Scientist: The target is a bacterial PhnB-like domain-containing protein: MSLSTTTHLNFPGTAREALTYYQSVFGGDVQITTYGELGMPPEAPDAGKVVFARLESDNGFRVMAYDIPGRDEPFTGTAGRQNGMTTTDQPFFLSVRAESLDEATEYWDRLSDGATIVEPLAASAWSAGFGMLTDRFGVTWSIDVATS

The starting binder is: DSEEEKYFRSMLEYFKRMIKRLLRMIKRAEGKGDEKMKEYLEKQLQKAEQKWAQFAIDYLIANQ

Predicted structure:
């Protein structure tokens, strides 16, 4: 491969909790580095926060994340569905495609804990399952079932 | 890679010293009740931490 991409999520101090949660959903290995581990003085307000984290799983799920120094407020913004169209004030959401409805349902059930449901996971004219949610960390996901 | 890592570590030490100095100055302003100076120094601290984050993230991503 000559090109790859990885989403880098920004959090207000919750990156460790978020990636640990995503690990419980998708599996994989989490690596976390804090500001303090790189030598930031322990008395600094953000020393315990995450400067860089990575989650990689064998199934191809990959994210990176960090905590923005000095930020404690959650990101605002909502995603919705209207007439089969996604509406949001964010220029992105993450999309996960499972090979089967059973697999999609497993991810959905785990990821929906504490989430706001944007579109419940259900069959449509073009997929055995599609759903959309904003998780408890403010990250919006769609989950669908591959058509092949 | 050894030279790149030495540079990385030297820059982290530079940022560490800057942050330590800012923290001491904030504590002194707080003890004097100088709220305007404290607010100024806290903004400078946030800027230093943001530069730390950008510098560290660039290196860590490049070496993953």

Every structure and every effect on binding here comes from computation, not experiment.

Is it correct that Leu60Ala is predicted to outperform the starting binder?

Colleague: No, it underperforms. Leu60, in the binder's second helix, rests against the target's Phe52, and with alanine the binder cannot be placed reliably. A methyl group is probably too short to reach that ring.

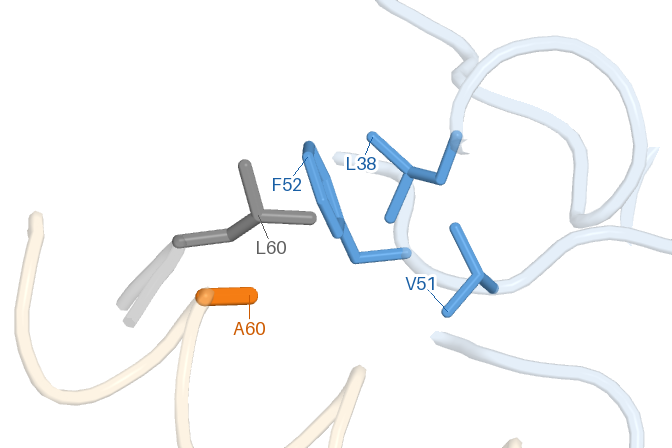
Leu60Ala, with the old side chain gray, the new one orange, and target residues Leu38, Val51 and Phe52 blue. These views use one predicted model apiece and draw its polar contacts as dashes; some don't hold up in repeat predictions, and the text doesn't count them.

Scientist: Does Leu12Pro + Glu49Gln bind more tightly in the predictions?

Colleague: No, modelled binding is weaker. Leu12 in the first helix touches target Leu38, while Glu49 in the second meets target Met40 and Asp46. The new pose is uncertain. Proline may disrupt the helix, but the two effects can't be separated.

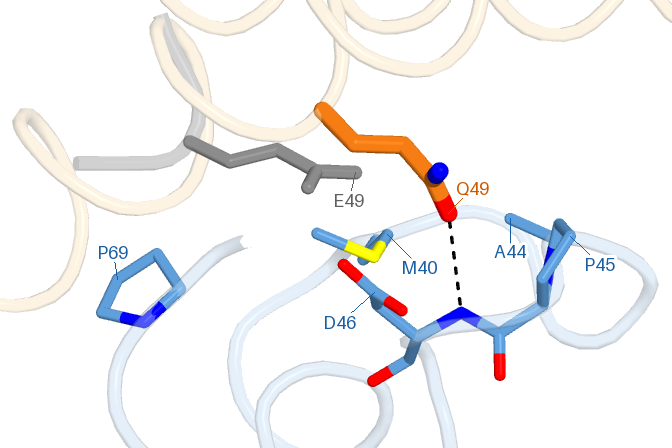
Glu49Gln beside target Met40, Asp46 and Pro69.

Scientist: Would you keep Leu45Phe + Ile61Leu or drop it?

Colleague: Predicted binding hardly shifts, so the starting binder stays. Phenylalanine at 45 meets target Pro45 as leucine does. Leu61 keeps target Phe52 and trades His8 for Met64. Both positions remain hydrophobic, which may explain the tolerance.

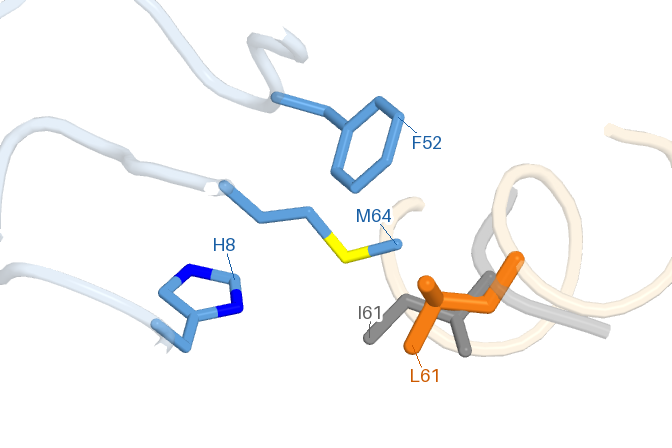
Ile61Leu with target His8, Phe52 and Met64.

Scientist: Is Glu49His + Trp52Ile expected to outperform the starting design?

Colleague: No, it does far worse. The binder's Trp52, in the second helix, spreads across target Tyr35, Leu38, Gly39 and Met40, and this design has no dependable pose. Isoleucine probably can't cover that patch, though the histidine may share the blame.

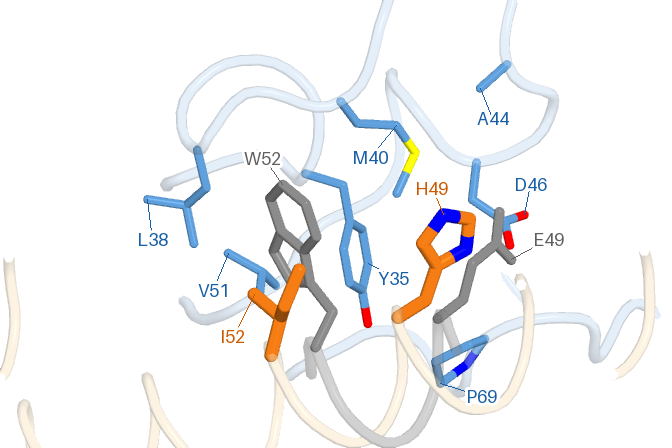
Glu49His + Trp52Ile among target Tyr35, Leu38, Met40 and Asp46.

Scientist: Does Lys16Arg + Gln46Ile tighten predicted binding?

Colleague: Yes, and it becomes the best design so far. Arg16 keeps lysine's contact with target Pro41 and adds a hydrogen bond to the backbone of Gly39. Binder Gln46 only grazes target Pro69 and Gly70, whereas isoleucine settles against Gly70. Nearby, binder Gln50 gains a hydrogen bond to the target's Pro69 backbone, and binder Ala53 reaches target Tyr66. Either mutation could be responsible.

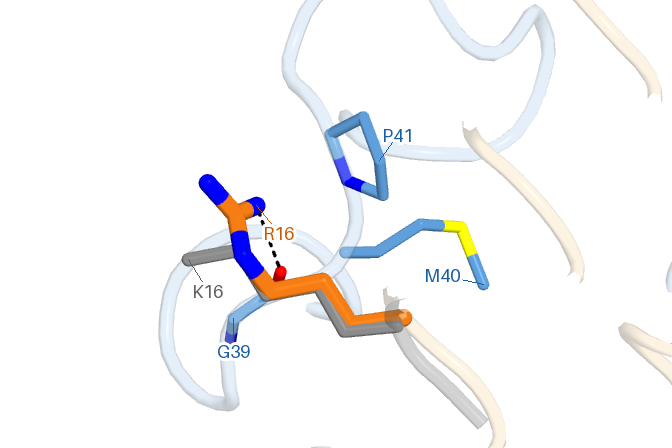
Lys16Arg next to target Gly39, Met40 and Pro41.

Scientist: Building on that, would you keep Gln50Trp + Ala56Asn?

Colleague: Drop it; predicted binding suffers badly. Tryptophan removes the Gln50 amide that can bond to target Pro69, and asparagine puts a larger, polar group where Ala56 skims the target's hydrophobic Leu38 and Val51. Either could hurt, but the new pose is too uncertain to tell.

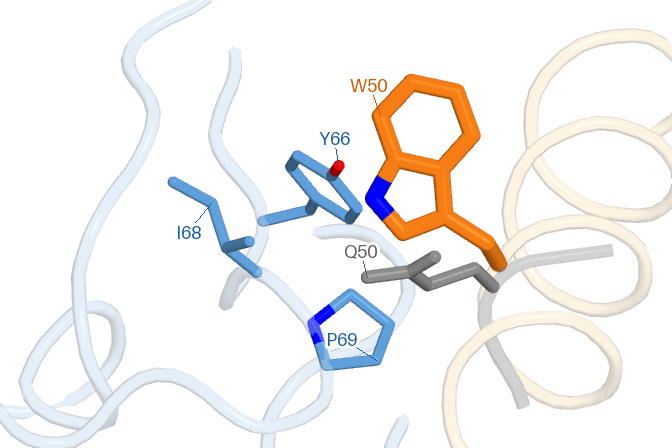
Gln50Trp with target Tyr66, Ile68 and Pro69.

Scientist: Is it fair to say Ala53Lys beats the best design so far?

Colleague: No, it is predicted to fall far short. The binder's Ala53 nestles among target Tyr35, Tyr66 and Pro69, and with lysine no convincing arrangement emerges. A long, charged side chain probably has no room between those rings.

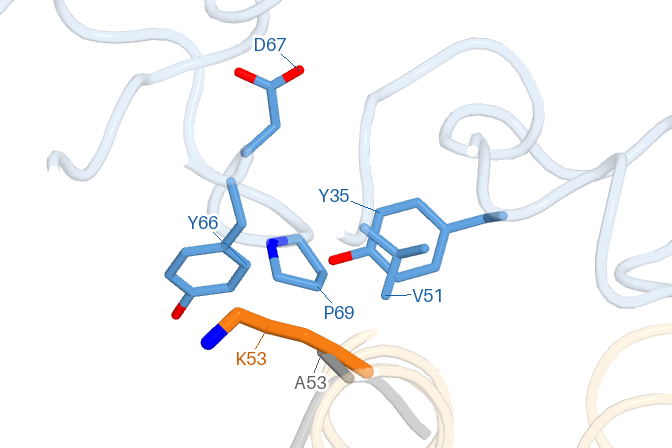
Ala53Lys laid onto the earlier design's pose, with target Tyr35, Tyr66 and Pro69.

Scientist: Does Ile61Lys bind more tightly?

Colleague: No, computed binding is weaker. Ile61 now lies against target Phe52 and Met64. Lysine keeps Phe52 and forms a hydrogen bond to target His8, but loses Met64. Other contacts go too, including binder Gln50's hydrogen bond. The new polar contact apparently doesn't repay those losses.

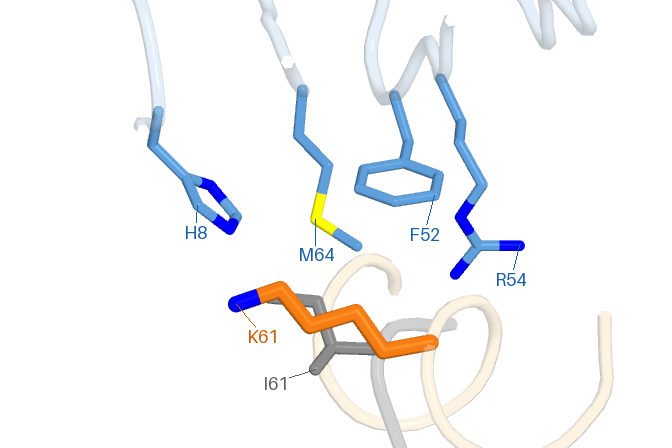
Ile61Lys beside target His8, Phe52 and Met64.

Scientist: Keep or drop Leu60Met?

Colleague: It makes little predicted difference, so leucine stays. Methionine preserves the contact with target Phe52 and also reaches Thr33. Unlike alanine, it seems long enough to do leucine's job.

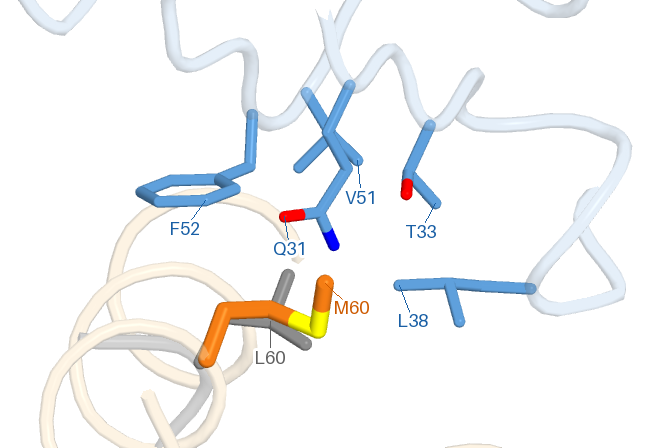
Leu60Met with target Thr33, Leu38 and Phe52.

Scientist: Does Lys20Tyr + Glu49Ala outperform the best design so far?

Colleague: In the predictions it does, and both mutations carry forward. Tyr20 takes over lysine's contact with target Pro41, and aromatic rings generally pair well with proline. Ala49 gives up target Met40 and Asp46 but keeps Pro69, and it removes a negative charge beside the negative Asp46. That relief plausibly helps, although position 49 has only changed alongside other mutations, including in two weaker designs.

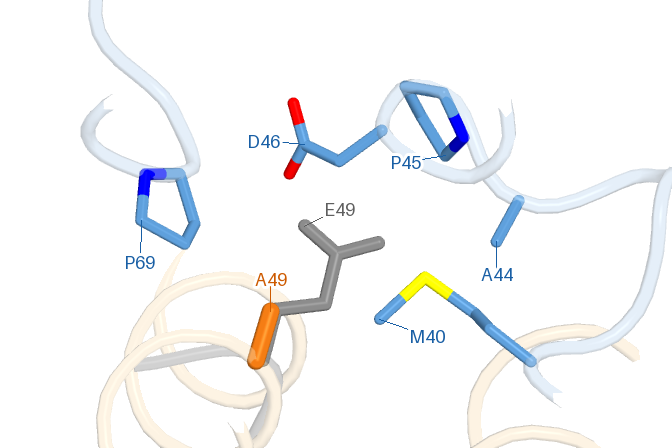
Glu49Ala near target Met40, Asp46 and Pro69.

Scientist: Is binding tighter with Leu23Ala + Leu45Val?

Colleague: No, it is predicted to be far weaker. The binder's Leu23 covers Pro41, Glu43 and Ala44 in a target loop, and its Leu45 covers that loop's Pro45. Alanine makes no lasting contact, and valine only brushes Pro45. Shortening both seems to leave the loop unsupported.

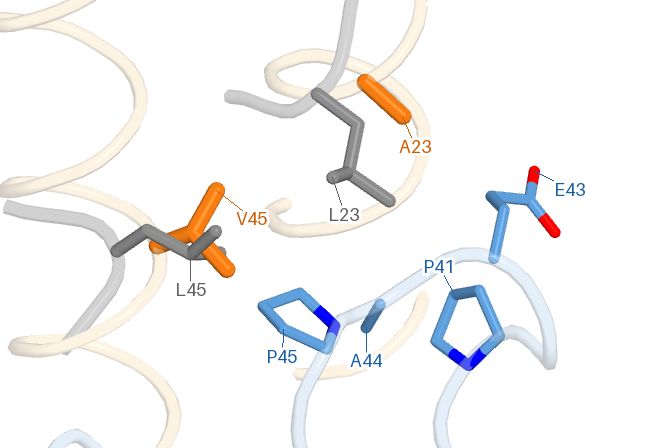
Leu23Ala + Leu45Val with target Pro41, Glu43, Ala44 and Pro45.

Scientist: Would you keep Ile19Gln?

Colleague: Keep it; predicted binding improves, making this the best design so far. Glutamine in this first-helix position touches target Met40 and Pro41, just as isoleucine does. Binder Arg16 shifts from target Pro41 onto Gly39, and binder Trp52 loses target Tyr35. These contacts don't explain the gain.

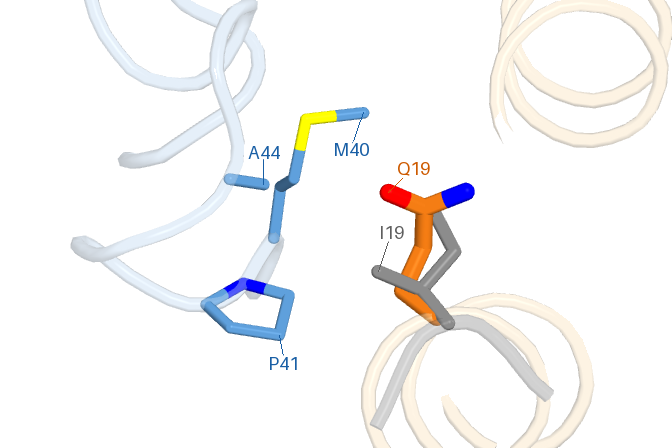
Ile19Gln beside target Met40, Pro41 and Ala44.

Scientist: On this new background, does Leu60Met come out ahead?

Colleague: No, computed performance is on par, and leucine stays. Methionine adds target Thr33 and Leu38 to the existing Phe52 contact, so touching more residues need not improve a design.

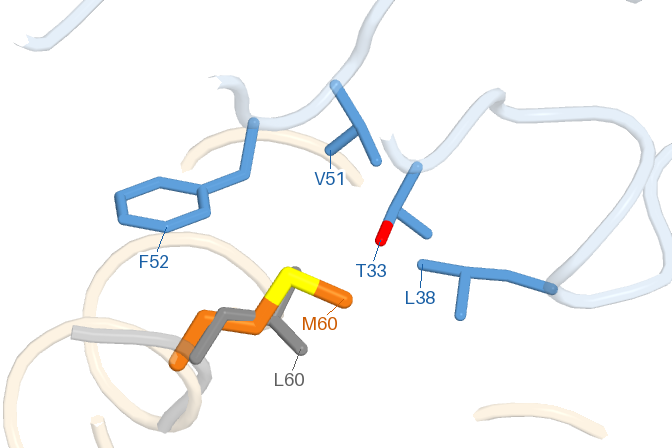
Leu60Met among target Thr33, Leu38, Val51 and Phe52.

Scientist: Does Gln50Phe + Ala56Gly hold the target more tightly?

Colleague: No, expected binding is much weaker. Phe50 lies against target Ile68 and Pro69 but cannot make glutamine's hydrogen bond to the backbone. Gly56 loses alanine's faint contact with target Val51 and may loosen the helix. Both designs with an aromatic residue at 50 fare badly, but both also alter 56, so the cause stays open.

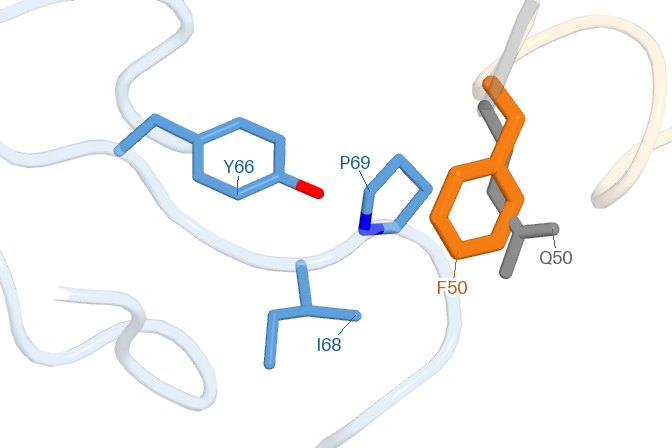
Gln50Phe with target Tyr66, Ile68 and Pro69.

Scientist: Would you keep or drop Trp52Phe + Ile61Leu?

Colleague: Drop it; modelled binding suffers. The smaller ring at binder position 52 keeps target Leu38 and Met40 and gains Tyr35, but loses Gly39. Leu61 meets the target's Phe52 and Met64 just as isoleucine does. That points toward the loss of tryptophan, without isolating it.

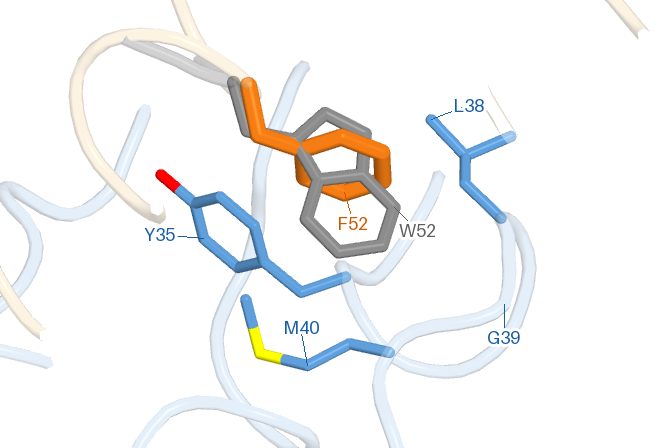
Trp52Phe beside target Tyr35, Leu38, Gly39 and Met40.

Scientist: Is it correct that Ala53Lys outperforms the best design so far when added at this stage?

Colleague: No, it is again predicted to do far worse. Alanine still sits against target Tyr35, Tyr66 and Pro69, and lysine again leaves the binder without a trustworthy pose, consistent with a cramped site.

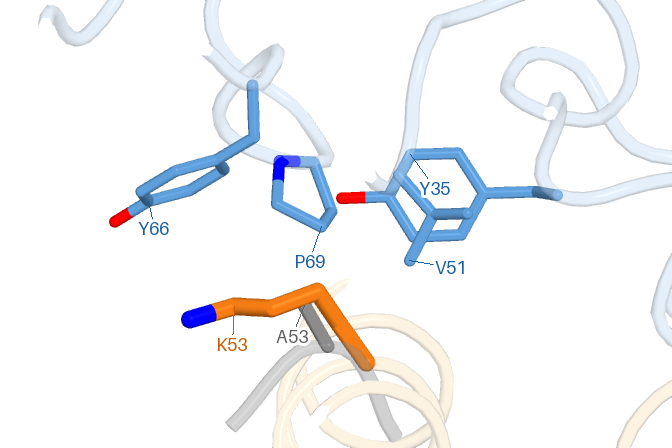
Ala53Lys with target Tyr35, Val51, Tyr66 and Pro69.

Scientist: Which design is best overall?

Colleague: The one carrying Lys16Arg + Ile19Gln + Lys20Tyr + Gln46Ile + Glu49Ala. It is predicted to bind far better than the start, with a confidently modelled interface. Its sequence is: DSEEEKYFRSMLEYFRRMQYRLLRMIKRAEGKGDEKMKEYLEKQLIKAAQKWAQFAIDYLIANQ

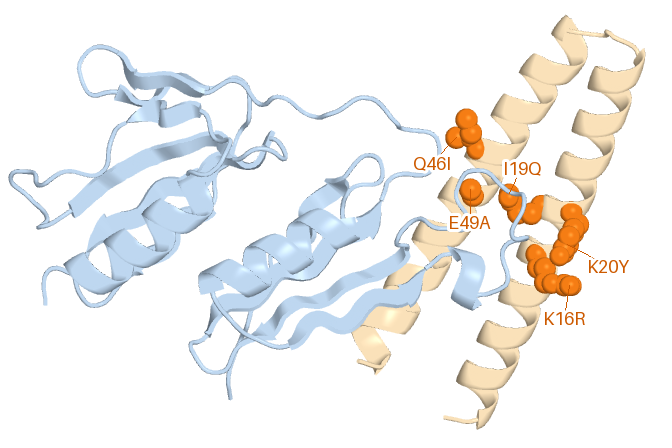
The final complex, with the target pale blue, the binder pale orange, and side chains that differ from the start as orange spheres.

Scientist: What does this target want from a binder?

Colleague: The predictions favor close cover of the target loop from Gly39 to Pro45. The binder supplies it with Arg16, Gln19 and Tyr20, plus large hydrophobic side chains at 23 and 45. Its Ile46, Ala49 and Gln50 meet the target loop at Pro69 and Gly70, where the glutamine bonds to the backbone. Of the retained mutations, only Ile19Gln shows a benefit on its own; the others come in pairs.

Further along the second helix, the predictions favor tryptophan at 52 across target Leu38 to Met40, and a small alanine at 53 between the target's tyrosines. Binder positions 60 and 61 suit sizeable hydrophobic side chains against target Phe52.

They disfavor lysine at binder position 53 or 61, alanine at 60, and shortening 23 and 45 together. More tentatively, they argue against an acidic residue facing target Asp46, proline or glycine in the binder's helices, and replacing its Gln50 and Ala56 together.